# Minibinder design against a Bacteroidales N-acetyltransferase domain protein

This site on an N-acetyltransferase domain-containing protein from Bacteroidales mixes acidic and polar side chains with small nonpolar patches of leucine and proline. The chemical problem is to cover that surface while compensating its polar groups for the water they lose.

Target sequence: MIRQVELQDAKAITNIYNEYVLQSVATFDTEPVLEEEMRTRIAEISSRFPYFVYEENQEITGYCYAHTWKERSAYRYTLETTVYLSPGHTGKGIGMLLMKKLIGACRENGYRALIACITEGNEASNILHEKLGFKQVSHFKKVGLKFDRWLDVADYELLLTPTCD

Starting binder: GLNFEELGRLTFEEAVELAREAAREGDPELAARYLFRAYKRSENGSSESIRRVYQVEKAYRKGELSEEEALARLRAAMDELLRQ

Co-folded model of the target and the binder:
């Protein structure tokens, strides 16, 4: 079941996130995050933006949130989105459920565009975002360095239809 | 080694055994990767412990620790984790 994040979720979210930090290129953080650091991030993001967790049998196996894409005022209706699934829990439709909830919340709150920044080689994320209606709009070559590898990033964009009567 | 999704399916016991095997084969980086997974499955795993193991792996990659020194520290972390 999907619910709003709570600060006590920080341990579970940290454990998921650090697997990506330590074992993947899906995040450009290179050092594992302390639980208290993650608690601060959750508090800051969730006070301003939608932030959801997927919980089943009292275990958090995925989460997603939106946050500021760029700081200048003209960007304020465009958010960056992020989704992480606990390793070993992919292929069960959890990412789709989380992202549909997030997209709906962003649309309801008046946002007009969502950006997903996806590191090269993350085919599962590419497929997920394409199924949700995102389109690739950029390809930045060799913009990140992790594990002594220079890495490309593609941005995917979803335009949200305004809710008007 | 195992890919990201295969790592995600390891049990605590499987992760520890793979970490020990990587250590016996003289591969501190691979041993650390399996040990990170074991910490996630452990009730006593903490982000501080994970960061300490990360610092051993980083120091080894930078040439600041020898293979023998890195493996000794990783084995100590494995032993500590198992005693809890």
């Amino acid at each position: 079941m999907i619910r709003q994040v709570e600060l006590q979720d920080a341990k579970a979210i940290t454990n998921i996130y650090n697997e990506y930090v330590l074992q993947s290129v899906a995040t450009f953080d290179t050092e594992p995050v302390l639980e208290e650091e993650m608690r601060t991030r959750i508090a800051e993001i969730s006070s301003r933006f939608p932030y959801f967790v997927y919980e089943e049998n009292q275990e958090i196996t995925g989460y997603c949130y939106a946050h500021t894409w760029k700081e200048r005022s003209a960007y304020r209706y465009t958010l960056e989105t992020t989704v992480y699934l606990s390793p070993g829990h992919t292929g069960k439709g959890i990412g789709m459920l989380l992202m549909k909830k997030l997209i709906g919340a962003c649309r309801e709150n008046g946002y007009r565009a969502l950006i997903a920044c996806i590191t090269e080689g993350n085919e599962a994320s590419n497929i997920l975002h394409e199924k949700l209606g995102f389109k690739q709009v950029s390809h930045f070559k060799k913009v990140g360095l992790k594990f002594d590898r220079w890495l490309d990033v593609a941005d995917y964009e979803l335009l949200l239809t305004p809710t008007c009567d | 080694g195992l890919n990201f999704e295969e790592l995600g399916r390891l049990t605590f016991e499987e992760a520890v055994e793979l970490a020990r095997e990587a250590a016996r084969e003289g591969d501190p980086e691979l041993a650390a990767r399996y040990l990170f997974r074991a910490y996630k499955r452990s009730e006593n795993g903490s982000s501080e412990s994970i960061r300490r193991v990360y610092q051993v792996e980083k120091a080894y990659r930078k040439g600041e620790l020898s293979e023998e020194e890195a493996l000794a520290r990783l084995r100590a972390a494995m032993d500590e984790l198992l005693r809890q």

All statements about binding here rest on computed assessments of predicted structures, with nothing measured. Target residues are labelled as such, and all others belong to the binder.

Step 1. The swaps p.Arg9Asp and p.Arg51Met sharply decrease predicted affinity relative to the starting binder. In helix 4, Arg51 forms a salt bridge with target Glu37 and a hydrogen bond to the backbone of target Pro32, while Arg9 in helix 1 only grazes target Gly88. Methionine cannot replace those polar bonds, and aspartate adds negative charge near an acidic site. Either may matter, but the variant has no reliable placement.

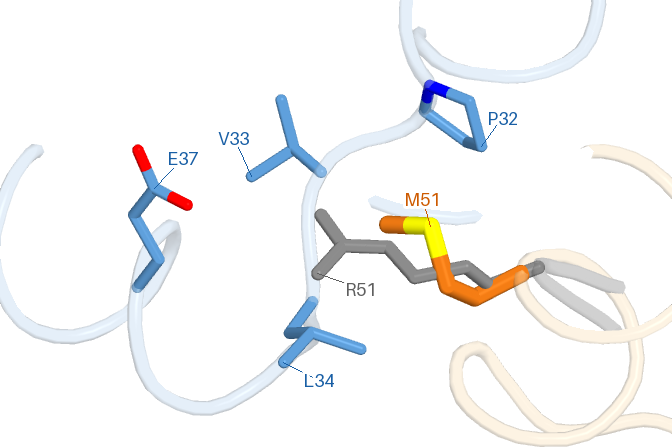
The p.Arg51Met swap, with the old side chain gray, the new one orange, and target Pro32, Val33, Leu34 and Glu37 blue. Here and below, any dashes link polar atoms that lie close in one sampled model; some don't hold up in repeat predictions, and the text doesn't count them.

Step 2. With p.Glu5Tyr and p.Arg33His, predicted affinity decreases greatly. Glu5 hydrogen-bonds to target Thr90 and the backbone of target Gly88, and Arg33 in helix 3 lies against target Gln23. Rings may fit these positions less well than flexible chains, though the new complex is too uncertain to tell.

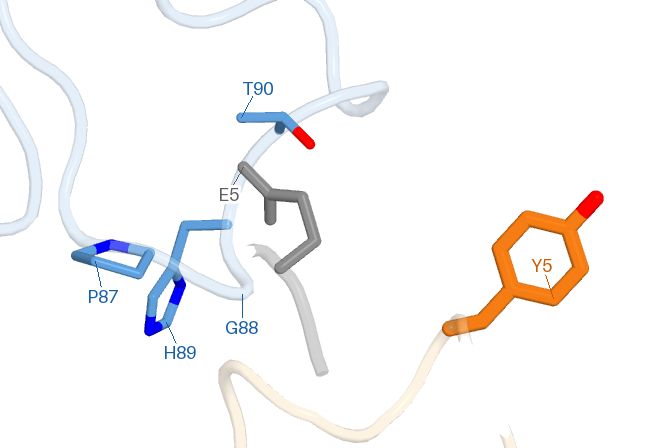
The p.Glu5Tyr swap laid onto the earlier pose, by target Pro87, Gly88, His89 and Thr90.

Step 3. Pairing p.Phe4His with p.Glu48Val brings a large decrease in predicted affinity. Phe4 nestles among target Glu19, Tyr20, Gln23, Ser24 and Pro87, while Glu48 rests on target Leu34. No dependable pose emerges, but the smaller, more polar histidine plausibly fills the first site poorly.

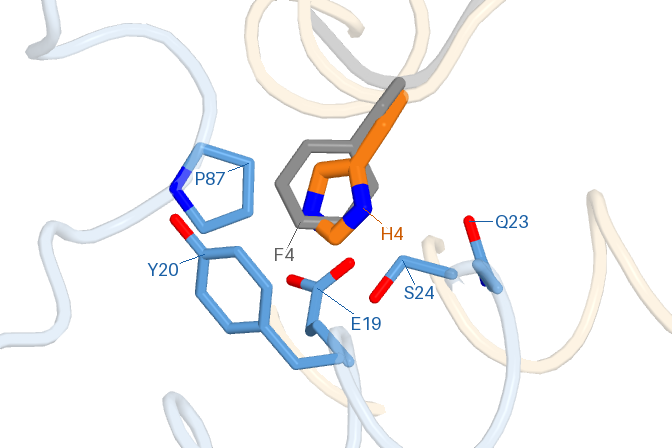
The p.Phe4His swap among target Glu19, Tyr20, Gln23, Ser24 and Pro87.

Step 4. Together, p.Phe4Leu, p.Glu5Tyr and p.Arg51Pro decrease predicted affinity steeply. They remove the ring beside target Tyr20, the carboxylate bonded to target Thr90 and the charge paired with target Glu37. Proline may also distort helix 4. Without a trustworthy model of the complex, these explanations remain inferences.

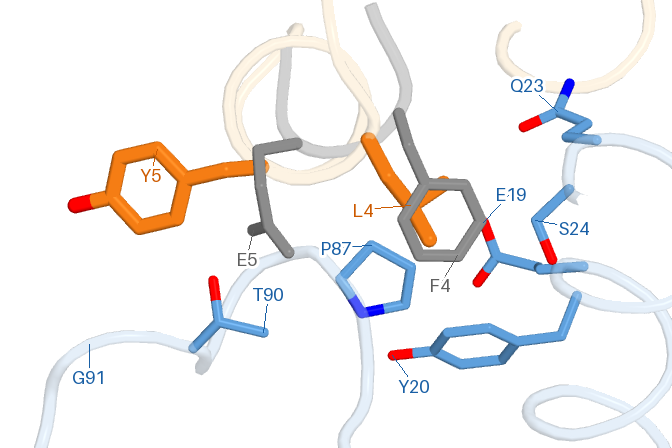
The p.Phe4Leu and p.Glu5Tyr swaps near target Tyr20, Gln23, Pro87 and Thr90.

Step 5. After p.Arg33Leu and p.Tyr54Gln, predicted affinity decreases sharply. Arg33 contacts target Gln23, and Tyr54 in helix 4 covers target Leu22, Glu31 and Pro32 while hydrogen-bonding to the backbone of target Thr30. Glutamine probably cannot supply that broad surface, although the variant's contacts are unresolved.

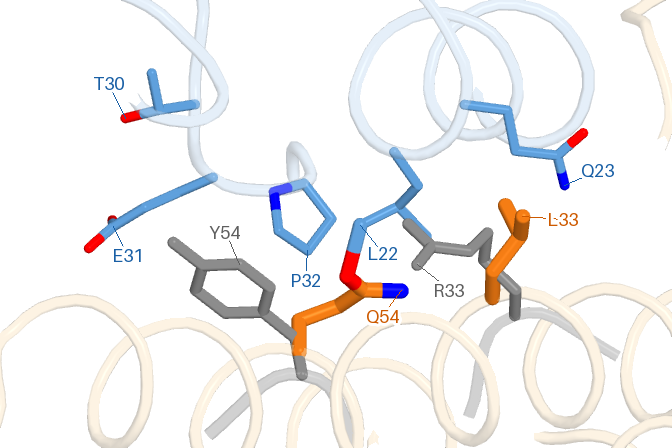
The p.Tyr54Gln and p.Arg33Leu swaps with target Leu22, Gln23, Thr30, Glu31 and Pro32.

Step 6. Combining p.Glu5Leu and p.Arg37Met greatly decreases predicted affinity, so the start remains the best design so far. These nonpolar side chains cannot reproduce Glu5's hydrogen bonds around target Thr90 or Arg37's salt bridge with target Glu19. That loss may go uncompensated, but the binder cannot be placed with confidence.

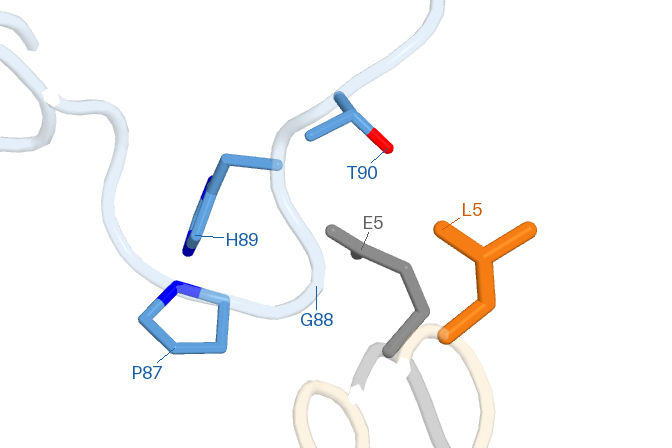
The p.Glu5Leu swap overlaid on the earlier pose, beside target Pro87, Gly88, His89 and Thr90.

Step 7. The swaps p.Glu5Arg, p.Arg37Tyr and p.Lys40Met sharply increase predicted affinity, and all are carried forward. Arg37 and Lys40 give up their salt bridges with target Glu19. Instead, Tyr37 lies against target Glu19 and Gln23, and Met40 against target Asn15 and Glu19. Arg5 bonds to both the side chain and backbone of target Thr90, without glutamate's link to target Gly88. Elsewhere, Arg41 pairs with target Glu19 and Glu43's backbone bonds to target Lys11, while Arg33 loses its backbone bond to target Gln23. Better packing along helix 3 may explain the gain, but no swap is tested alone.

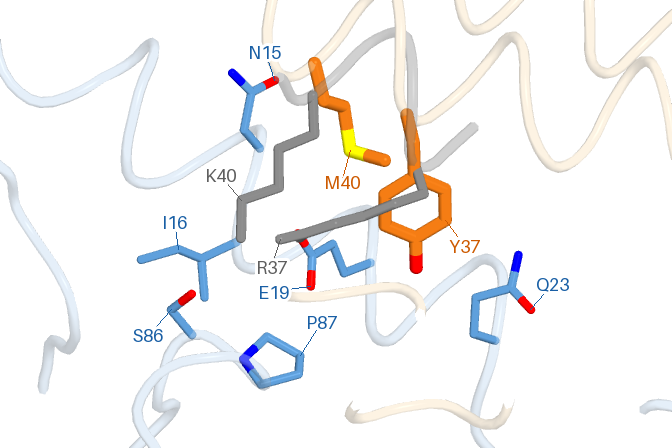
The p.Lys40Met and p.Arg37Tyr swaps facing target Asn15, Glu19, Gln23 and Ser86.

Step 8. With p.Glu43Pro and p.Met78Leu, predicted affinity increases, making this the best design so far. Loop residue 43 keeps its backbone hydrogen bond to target Lys11, and residue 78 in helix 5 has no consistent target contact in either form. The contacts do not explain the gain, though proline might stiffen the loop.

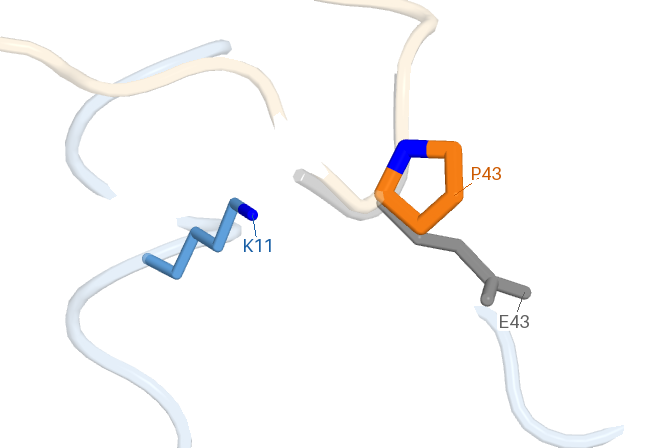
The p.Glu43Pro swap next to target Lys11.

Step 9. Introducing p.Arg5Glu and p.Arg51Tyr leaves predicted affinity essentially unchanged, and neither is kept. Glu5 loses arginine's bond to the backbone of target Thr90. Tyr51 gives up the bonds to target Glu37 and Pro32, but hydrogen-bonds to target Glu31 and covers target Pro32 and Leu34. The new contacts may offset the lost ones.

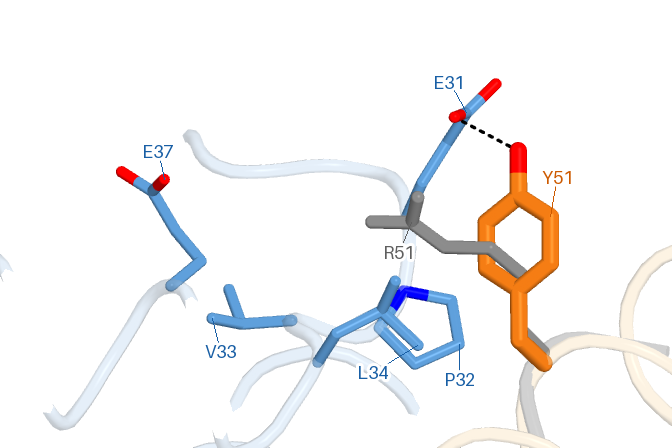
The p.Arg51Tyr swap with target Glu31, Pro32, Leu34 and Glu37.

Step 10. In helix 3, p.Arg33Glu, p.Phe36Tyr and p.Tyr37Trp produce a large decrease in predicted affinity. Beforehand, Arg33 meets target Gln23, Phe36 meets target Leu22, and Tyr37 hydrogen-bonds to target Glu19. The new pose is uncertain, leaving added negative charge, a hydroxyl beside leucine and a bulkier ring as possible causes.

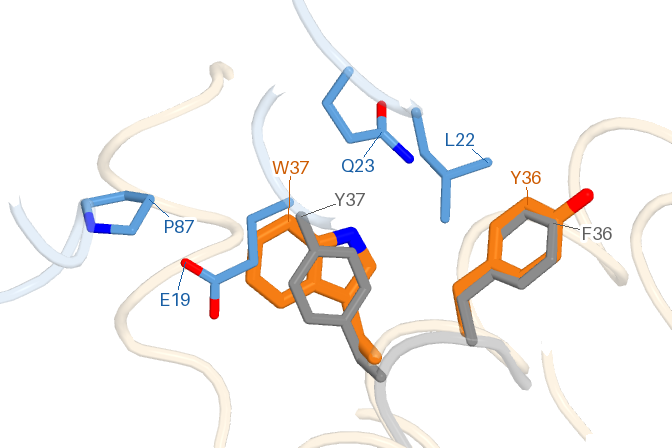
The p.Tyr37Trp and p.Phe36Tyr swaps by target Glu19, Leu22, Gln23 and Pro87.

Step 11. Under p.Phe4Pro, p.Arg9Gln and p.Glu48Asp, predicted affinity decreases steeply. Of phenylalanine's broad contacts, Pro4 retains only a faint one with target Pro87. Gln9 loses the hydrogen bond that Arg9 now makes to the backbone of target Gly88, and Asp48 scarcely reaches target Leu34. All three side chains are shorter, which seems to thin the interface.

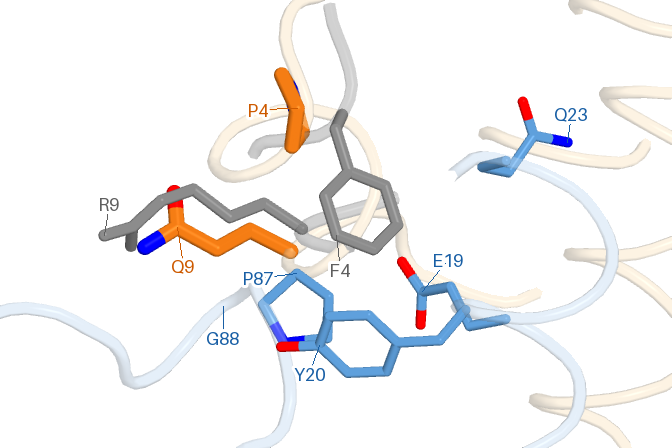
The p.Phe4Pro and p.Arg9Gln swaps with target Glu19, Tyr20, Gln23, Pro87 and Gly88.

Step 12. The combination of p.Arg33Ser, p.Arg51Lys and p.Tyr54Lys greatly decreases predicted affinity. It shortens the side chain beside target Gln23, replaces the guanidinium paired with target Glu37 and removes the ring over target Pro32. No credible pose results, and the outcome suggests that positive charge alone cannot stand in for shape.

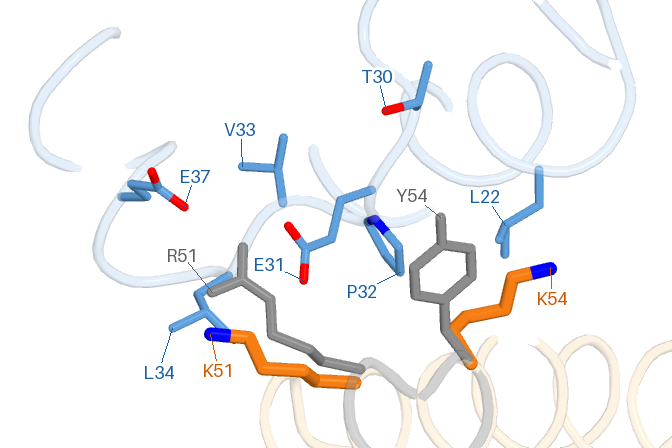
The p.Tyr54Lys and p.Arg51Lys swaps laid onto the earlier pose, near target Leu22, Glu31, Pro32 and Glu37.

Step 13. In helix 1, p.Phe4His and p.Leu7Tyr decrease predicted affinity sharply. Phe4 and Leu7 both lean on target Gln23, and their replacements cannot be reliably located. This repeat loss with His4 suggests a preference for phenylalanine, although Tyr7 could also crowd the site.

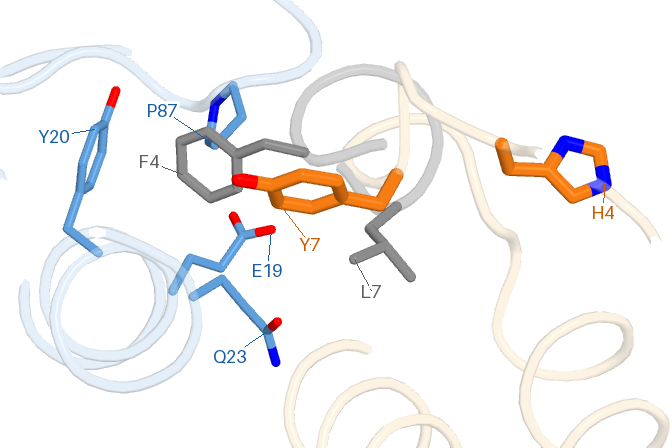
The p.Phe4His and p.Leu7Tyr swaps overlaid on the earlier pose, with target Glu19, Tyr20, Gln23 and Pro87.

Step 14. After p.Phe36Pro and p.Glu48Arg, predicted affinity increases, and both swaps are kept. Pro36 preserves the contact with target Leu22. Arg48 still rests on target Leu34 and adds a salt bridge with target Glu36. Arg51 also gains one with target Glu31, while Arg41 loses its pairing with target Glu19. Reversing the charge beside this acidic stretch is a plausible cause, though proline's share is unknown.

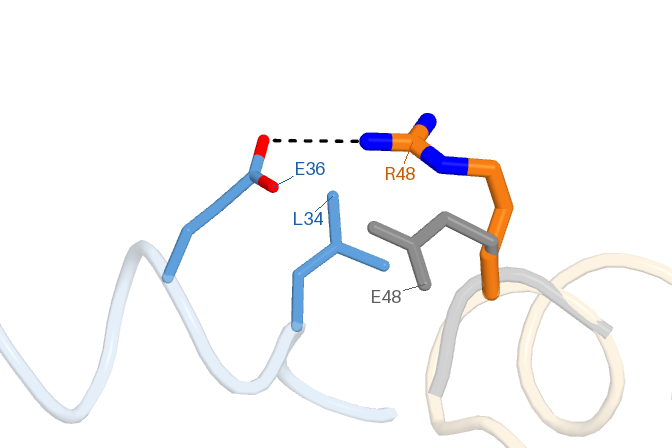
The p.Glu48Arg swap beside target Leu34 and Glu36.

Step 15. With p.Arg5Pro, p.Pro43Ala and p.Ile50Phe comes a large decrease in predicted affinity. Phe50 extends isoleucine's contact with target Pro32 to target Asn18 and Leu22, and residue 43 still only brushes target Lys11. However, Pro5 loses the hydrogen bond to target Thr90, Met40 leaves target Asn18, and Lys58 replaces Arg51 as the partner of target Glu31. The larger ring may displace its neighbours, or proline may unsettle helix 1.

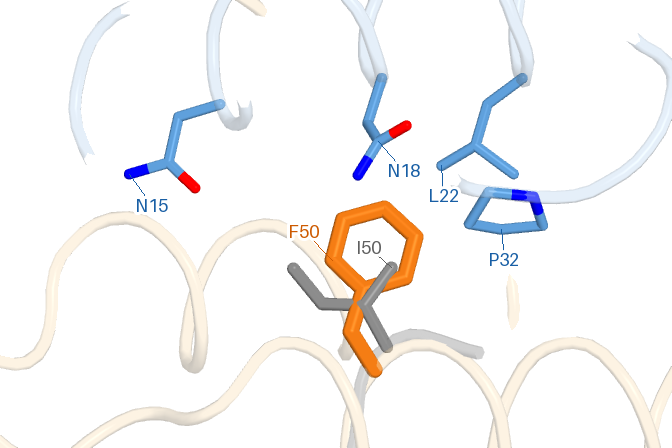
The p.Ile50Phe swap among target Asn15, Asn18, Leu22 and Pro32.

Step 16. The swaps p.Pro43Ala, p.Arg51Tyr and p.Tyr54Glu decrease predicted affinity greatly. Pro43 has little target contact, but Arg51 bridges target Glu31 and Glu37, and Tyr54 covers target Leu22 and Pro32. The variant has no dependable placement. Since Tyr51 is tolerated in step 9, suspicion falls mainly on trading the ring at 54 for an acid near target Glu31.

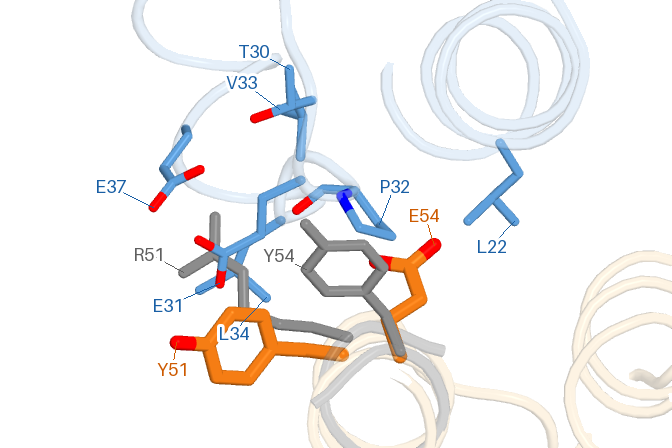
The p.Tyr54Glu and p.Arg51Tyr swaps laid onto the earlier pose, by target Leu22, Glu31, Pro32 and Glu37.

The best design overall combines the swaps of steps 7, 8 and 14, and its predicted affinity is far above that of the start.

Final binder: GLNFRELGRLTFEEAVELAREAAREGDPELAARYLPYAYMRSPNGSSRSIRRVYQVEKAYRKGELSEEEALARLRAALDELLRQ

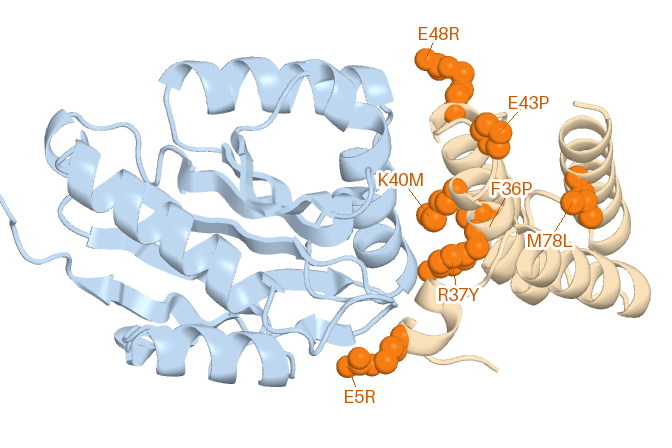
The final complex, with the target pale blue, the binder pale orange and side chains that differ from the start as orange spheres.

The predictions favor two aromatic anchors: Phe4 against target Tyr20 and Pro87, and Tyr54 across target Leu22 and Pro32. Between them, they favor Tyr37 and Met40 packed around target Glu19, with a nonpolar residue at 36 beside target Leu22 and Arg33 against target Gln23. Arginines at 48 and 51 suit target Glu31, Glu36 and Glu37, although tyrosine appears workable at 51. The preferred designs also have a long hydrogen-bonding side chain at 5, near target Thr90, and proline in the loop at 43.

Predicted affinity decreases in every variant that replaces either anchor or puts tyrosine, leucine or proline at 5. Tryptophan at 37 and phenylalanine at 50 also warrant caution. Because every step combines swaps, these preferences for single positions remain inferences.